# A nanobody against COG2929, swap by swap

The binder covers a surface made of several strands, a helical patch and the neighbouring loops of COG2929, a protein from a hydrothermal vent metagenome. Aromatic and aliphatic side chains lie here alongside acidic ones. The target sequence may be just one domain of the protein.

Target: MDFEWDENKNKENIKNRNLDFKDVIPVFFDKNAVSYEDDRFHYPDGQRIIIIGESNNRLLYVAYAEIAEGKIIRIISARKAVKQDIQRYQRGY

Starting nanobody (VHH, 112 residues): EVQLVESGGGLVQAGGSLRLSCVASGIGSRLYLAAWYRQPPGNERDWVATIVASVTNYADSVKGRFTVSRDNAKNTLYLQMNSLEPEDTATYYCWDNSRRIWGQGTLVTVSS

Computed backbone of the complex, before any changes:
């Protein structure tokens, strides 16, 4: 299973949010996760997708892109879920 | 308006194979987190498999026999079912997690 990221983005995410992208990977194995397109902006390198799911007893909000025709997940950013994310996860949408 | 349409069900002998398709249509119908469920006659709907990007998860009862996949160009979810058993008889449903919608279902009957 193939995951990738920009190492400078990961360093920034660790520094600012204490959240290493390696520890985000379990979100993609949460069978209760919720996903949707991030429609707020147009991104030149493809559609950004949001997944909300659990990792190590924490609910995370993760932005990612599918590359190589969906064979690779590129993790772009991650943070702890906030109220709106928790509500979406609990509803399942 | 997004719709999911399953196809590929039918009657097959035990040990046989079928490939189910689920086509998502409508503006903004891209499948990102999707699943297959099945409902055996007279029973509750059971989870079969889930796919997000390249990550797949399977119910224990189907591991090694079923494979879920996506074709993003065709906006289609597939379920390849091999080594079918009579216990696999069910109506199979496609589930779009992001929109919380079900397809209409496609019946699979496995005869001994």
């Amino acid at each position: 299973m193939d995951f990738e990221w920009d190492e400078n983005k990961n360093k920034e995410n660790i520094k600012n949010r204490n959240l290493d992208f390696k520890d985000v990977i379990p979100v993609f194995f949460d069978k209760n996760a919720v996903s949707y397109e991030d429609d707020r902006f147009h991104y030149p390198d493809g559609q950004r997708i949001i997944i909300i799911g659990e990792s190590n007893n924490r609910l995370l909000y993760v932005a990612y892109a599918e590359i190589a025709e969906g064979k690779i997940i590129r993790i772009i950013s991650a943070r702890k879920a906030v109220k709106q994310d928790i509500q979406r996860y609990q509803r399942g949408y | 308006e997004v719709q999911l349409v399953e196809s590929g069900g039918g009657l097959v002998q035990a040990g046989g194979s079928l490939r189910l398709s689920c086509v998502a249509s409508g503006i903004g119908s891209r499948l990102y987190l999707a699943a297959w469920y099945r409902q055996p006659p007279g029973n509750e709907r059971d989870w079969v498999a889930t796919i997000v990007a390249s990550v797949t998860n399977y119910a224990d009862s189907v591991k090694g026999r079923f494979t879920v996949s996506r074709d993003n160009a065709k906006n289609t979810l597939y379920l390849q079912m091999n080594s079918l058993e009579p216990e696999d008889t069910a109506t199979y449903y496609c589930w779009d997690n992001s929109r919380r919608i079900w397809g209409q279902g496609t019946l699979v009957t496995v005869s001994s």

Numbering is sequential along each chain and follows no antibody scheme. All structures and binding outcomes here come from computation, not experiment.

At the start, the binder's CDR1 lies against target A33, S35, E37 and I49. CDR2 spans target F3, F28, F29, E66 and I73, while CDR3 meets target S35 and reaches Y93. Each round applies its swaps to the running best.

## Round 1: V55E

Once V55E is in the sequence, predicted affinity is far lower. In CDR2, V55 rests against target M1, F3, F28 and F29, whereas the glutamate variant has no reliable placement on the target. Burying a carboxylate among these nonpolar side chains probably costs too much desolvation. The starting design remains the running best.

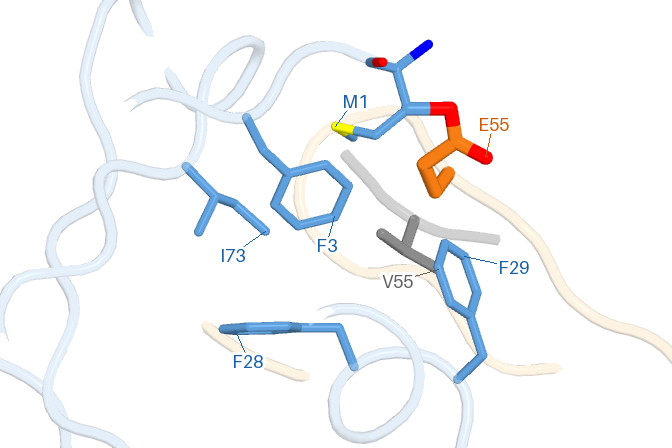
V55E beside target F3, F28 and F29, with the old side chain gray, the new one orange and target residues blue. The close-ups each come from a single predicted structure, whose polar contacts are dashed; only those that persist from model to model count as bonds in the text.

## Round 2: R100K

With R100K applied, binding is predicted to be enhanced. The CDR3 arginine lies against target G92 and Y93. Lysine keeps Y93, and elsewhere binder L33 gains contact with target I51. The charge is unchanged, so the slimmer side chain may simply let the binder settle better. R100K enters the running best.

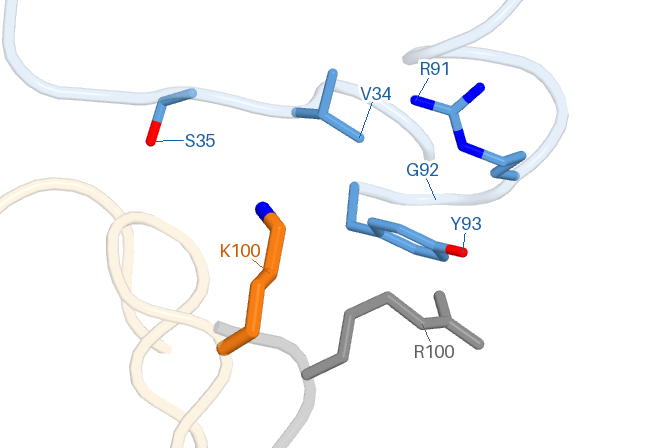
R100K with target S35, G92 and Y93.

## Round 3: S54G

After S54G, the modelled binder likely binds much more loosely. S54 in CDR2 hydrogen-bonds to target D2 and the K71 backbone, and leans on K71. The glycine variant cannot be placed with confidence. Glycine adds backbone freedom as well as removing the side chain, which may unsettle the loop. The serine stays.

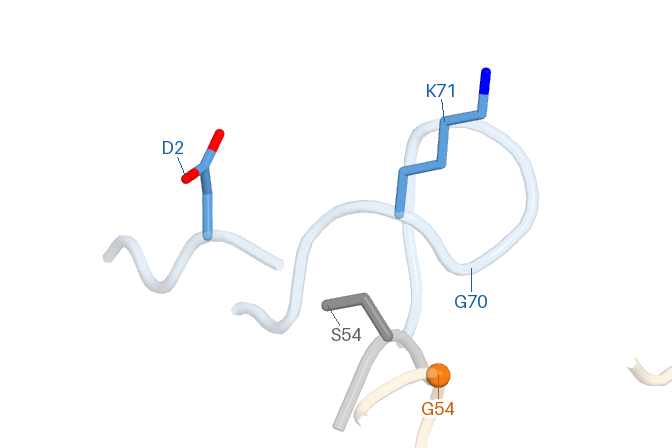
S54G with target D2, G70 and K71.

## Round 4: L33F/V55I/N57L

The L33F/V55I/N57L mutations boost predicted affinity. In CDR1, F33 meets the same target residues as leucine: A33, S35 and I51. In CDR2, I55 keeps target F3, F28 and F29 and adds I73, while L57 keeps F29 and adds K31. More hydrocarbon against the aromatic patch is a plausible benefit, but this round cannot separate the three swaps. All are carried forward.

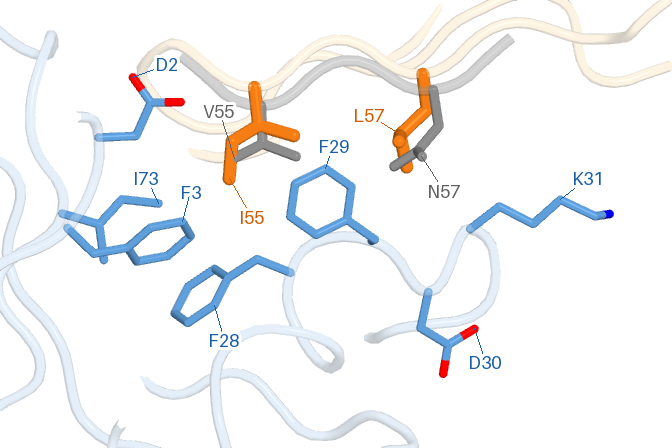
V55I and N57L with target F3, F28, F29, K31 and I73.

## Round 5: G28L/Y32K/V52M

Should the binder carry G28L/Y32K/V52M, its affinity is expected to fall steeply. Beforehand, G28 in CDR1 grazes target E37, and Y32 lies across target E37, Q47, I49 and E66. V52 in CDR2 brushes target F28, Y64 and I73. The variant has no dependable pose. Crowding or loss of the ring could be responsible, but no single swap can be blamed, and none is kept.

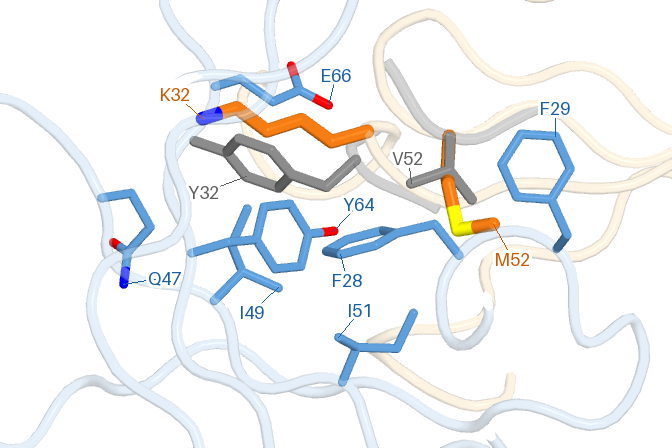
Y32K and V52M, laid onto the earlier design's pose, with target F28, I49, Y64 and E66.

## Round 6: S54G

Once S54G is in the updated sequence, computed affinity is again far lower. This time a pose is available: the bonds to target D2 and the K71 backbone are gone, and glycine only skims target M1 and G70. Loop flexibility remains a possible cause. The running best keeps S54.

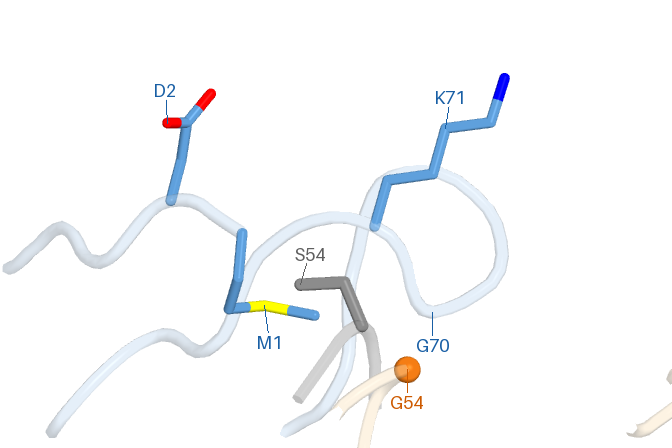
S54G with target M1, D2, G70 and K71.

## Round 7: L57N

With L57N applied, predicted binding is sharply reduced. Leucine sits against target F29 and K31, while the restored asparagine makes only glancing contact with F28 and F29. Binder S54 also loses its bond to target D2 and its packing against K71. In this background, a nonpolar side chain seems to suit the F29 ring and help seat CDR2. L57 stays.

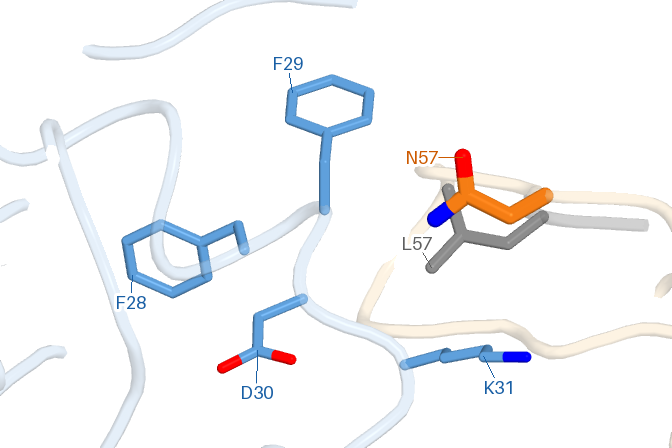
L57N with target F28, F29 and K31.

## Round 8: F33L

After F33L, the binder is predicted to bind tighter. Leucine retains target S35 and I51 but gives up A33. Binder V52 gains target Y64, and binder L57 loses K31. These exchanges do not clearly explain the gain, though they suggest that the ring was unnecessary and that round 4 owed its benefit to CDR2. The running best returns to L33.

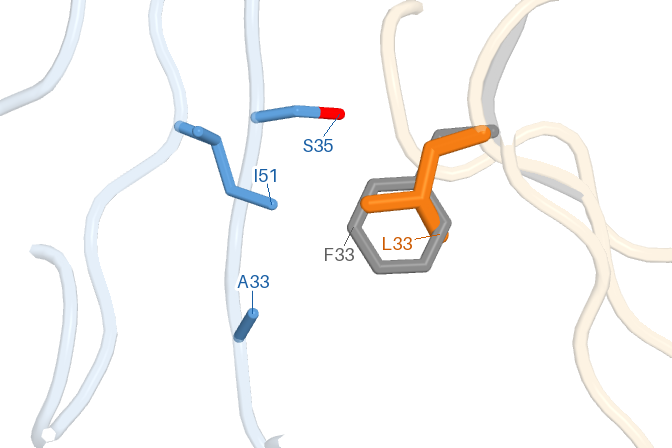
F33L with target A33, S35 and I51.

## Round 9: S98V

The S98V mutation raises computed affinity. In CDR3, serine hydrogen-bonds to target S35, whereas valine fits against target Y36, E37 and I49. Binder L33 loses contact with target S35, and binder S54 no longer leans on K71. Covering nonpolar surface apparently repays the lost hydrogen bonding, which partly just replaces bonds to water. V98 joins the running best.

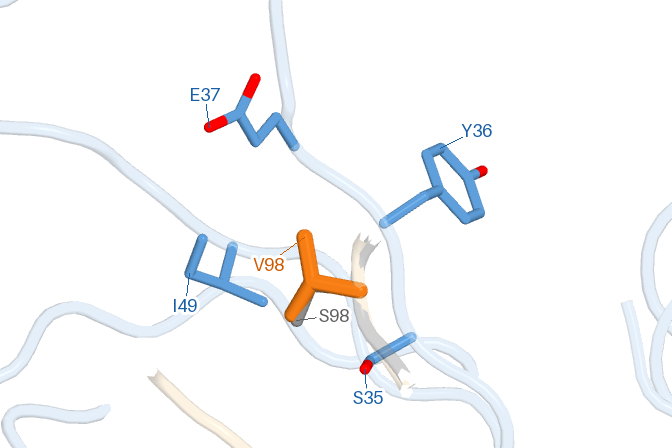
S98V with target S35, Y36, E37 and I49.

## Round 10: R30N/N97D/V98I

Should the binder carry R30N/N97D/V98I, its modelled affinity drops severely. In the running best, CDR1's R30 forms a salt bridge with target E66. N97 in CDR3 hydrogen-bonds to target S35 and the A33 and S35 backbones, and V98 covers target Y36, E37 and I49. No trustworthy pose emerges. Aspartate lacks asparagine's donor group, R30N removes a charge partner and isoleucine adds bulk, so any could contribute. All are discarded.

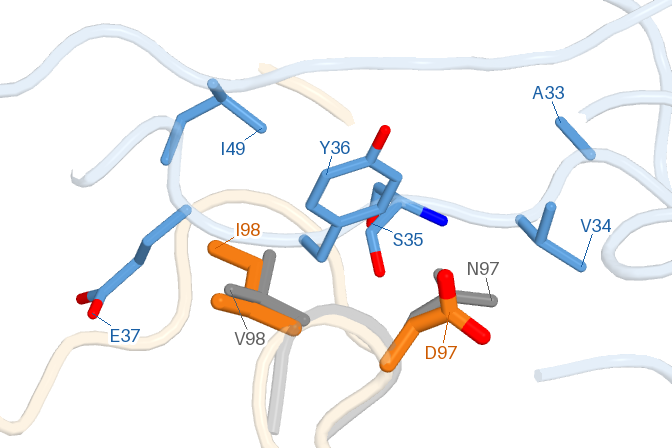
V98I and N97D, laid onto the earlier design's pose, with target A33, S35, Y36 and I49.

## Round 11: Y32F/A53P/N97T

Once Y32F/A53P/N97T is in the sequence, expected affinity is much lower. Y32 normally contacts target Q47, I49 and E66, and N97 bonds to target A33 and S35. A53 in CDR2 nestles against target E66 and I73, with a backbone hydrogen bond to E66. The variant's placement is uncertain. Proline has no backbone NH to donate, making it one suspect among three. The running best is unchanged.

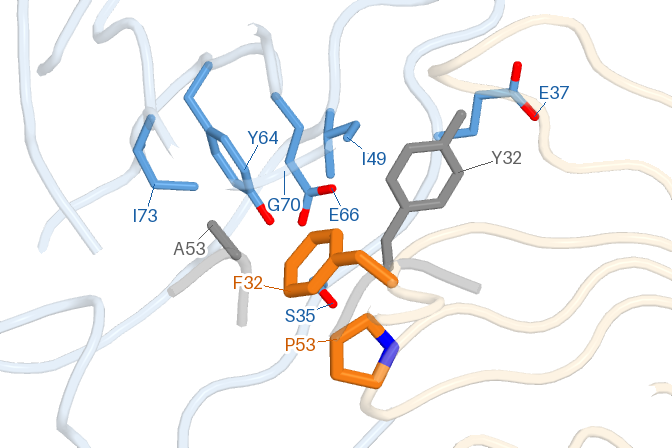
Y32F and A53P with target I49, E66 and I73.

## Round 12: S54A

With S54A applied, predicted binding is roughly maintained. Alanine gives up the bonds to target D2 and the K71 backbone and only brushes D2, G70 and K71, while binder V52 gains target F28. Those bonds therefore look dispensable, which points to flexibility or the missing beta carbon as glycine's problem. With no clear gain, S54 stays.

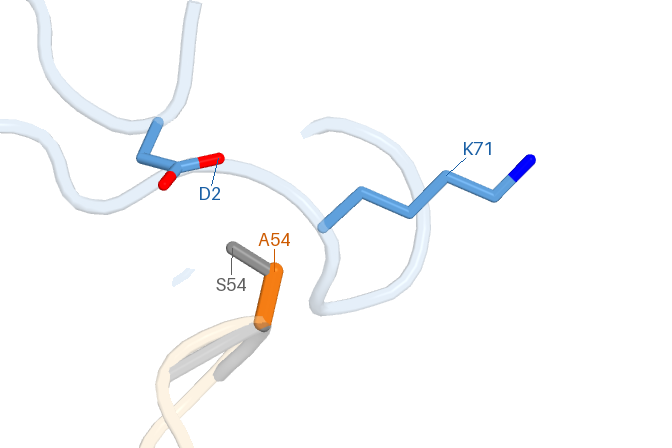
S54A with target D2 and K71.

## Round 13: Y32R

After Y32R, the modelled binder likely binds about as before. Of tyrosine's target partners Q47, I49 and E66, arginine keeps only E66, and binder R30 loses its salt bridge to that residue. A long, positive side chain beside the acid may offset these losses. The running best keeps Y32.

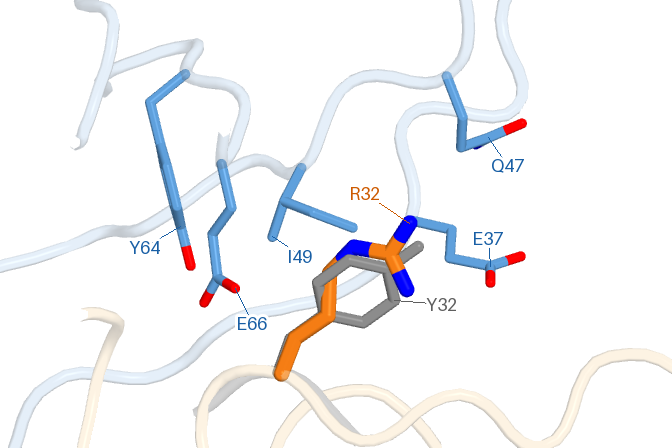
Y32R with target Q47, I49 and E66.

## Round 14: S54H/L57R/N97F

The S54H/L57R/N97F mutations badly compromise predicted affinity. They replace the serine bonded to target D2 and K71, the leucine on target F29, and the asparagine bonded to target A33 and S35. The resulting binder has no credible pose. Phenylalanine cannot reproduce the amide's hydrogen bonds, and arginine brings charge to an aromatic patch, but the effects are not separable. None is carried forward.

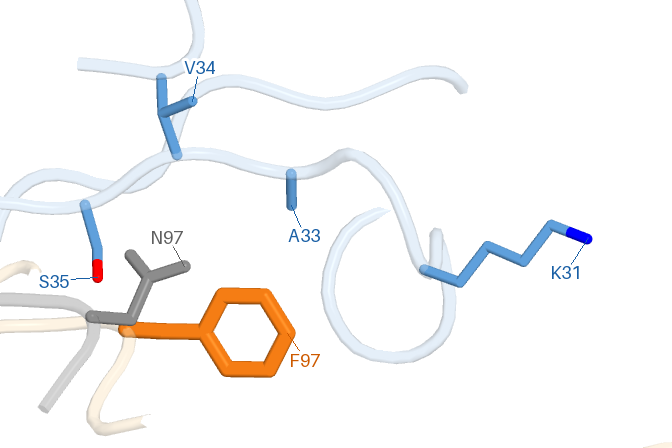
N97F with target A33, V34 and S35.

## Round 15: A53R

Should the binder carry A53R, its affinity is predicted to fall a long way. Alanine fits against target E66 and I73 while its backbone bonds to E66. The arginine variant finds no convincing placement. Although the nearby acid could complement the charge, there is probably too little room for so long a side chain. A53 stays.

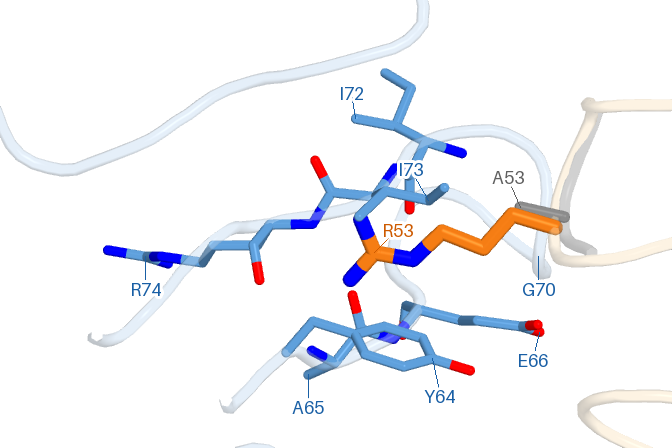
A53R, laid onto the earlier design's pose, with target Y64, E66 and I73.

## Round 16: Y32V

Once Y32V is in the sequence, computed affinity is far lower. Valine leaves target Q47 and I49 and meets E66, G70 and I73. Binder L33 gains target F28, V52 trades target Y64 for F28 and F29, and A53 loses both its packing and its backbone bond with E66. The binder appears to shift, perhaps because valine lacks the reach of tyrosine or arginine. The swap is dropped.

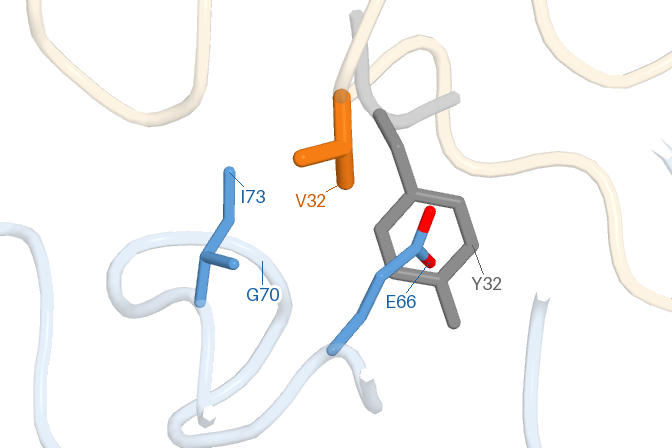
Y32V, with the old binder laid onto the new pose, beside target E66, G70 and I73.

## Round 17: V98T

With V98T applied, binding is expected to stay about level. Threonine keeps target Y36, loses E37 and I49, and hydrogen-bonds to S35. Binder L33, S54 and N97 pick up contacts with target S35, K71 and V34, respectively. Threonine shares valine's branched shape and seems to trade some packing evenly for a polar bond. V98 remains in the running best.

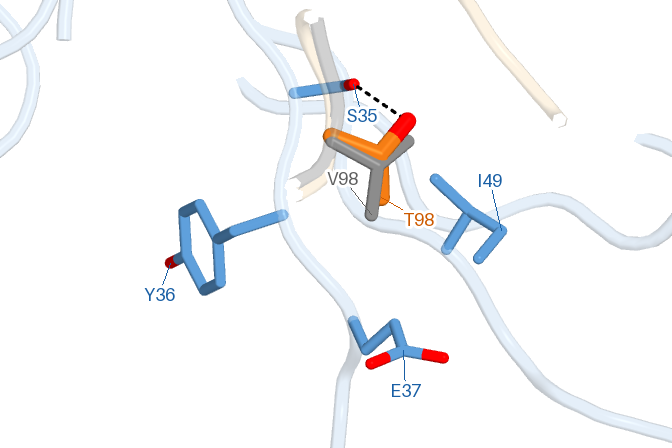
V98T with target S35, Y36, E37 and I49.

## Round 18: A53I

After A53I, the binder is predicted to bind far more loosely. Isoleucine extends beyond target E66 and I73 to G70, K71 and I72, but the backbone bond to E66 disappears. Binder V52 also loses target Y64, and binder S54 its bond to the K71 backbone. As with arginine, bulk probably displaces the loop despite the added contacts. Alanine is retained.

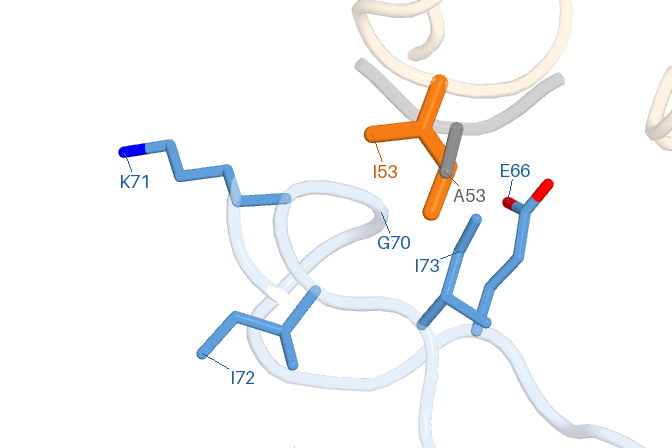
A53I with target E66, G70, K71, I72 and I73.

## The resulting design

The overall best is the design from round 9, which carries V55I/N57L/S98V/R100K. Its interface is modelled with confidence, and its predicted binding is far better than at the start.

Final nanobody: EVQLVESGGGLVQAGGSLRLSCVASGIGSRLYLAAWYRQPPGNERDWVATIVASITLYADSVKGRFTVSRDNAKNTLYLQMNSLEPEDTATYYCWDNVRKIWGQGTLVTVSS

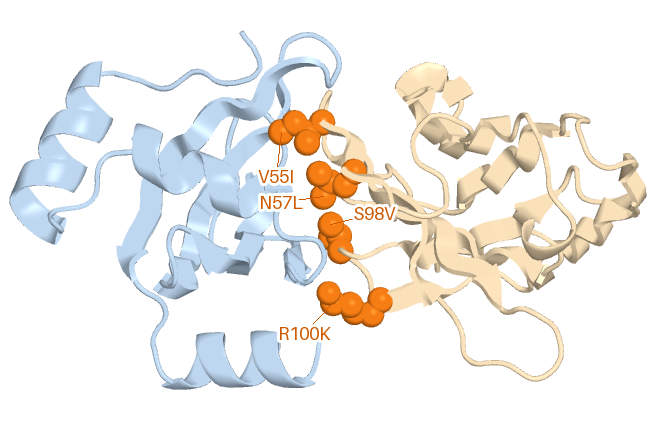
The whole final complex, with the target pale blue, the binder pale orange and side chains that differ from the start as orange spheres.

## What this target wants

The predictions favor nonpolar cover for target F3 and F29, supplied by binder I55 and L57. Glutamate at 55 and a return to asparagine at 57 are both heavily penalized. Leucine is preferred to phenylalanine at binder position 33, against target I51.

Around target E66, the models favor a small residue at binder position 53 that preserves the backbone hydrogen bond, so arginine and isoleucine are best avoided. Binder position 54 accepts serine or alanine but not glycine. Position 32 appears to need reach, with tyrosine or arginine serving and valine faring poorly. Binder R30 and framework R70 form salt bridges with E66, although the R30 bridge can be lost without a predicted penalty when R32 is present.

Along the target strand from S35 to E37, the predictions favor compact, branched valine or threonine at binder position 98, and lysine over arginine at 100, beside target Y93. Binder R99 pairs with target E37, and N97 bonds to target A33 and S35. Every variant replacing N97 fares badly, but each carries other swaps, so keeping it is a precaution. Overall, the predictions favor modest additions of nonpolar surface that leave the loops and their backbone hydrogen bonds in place.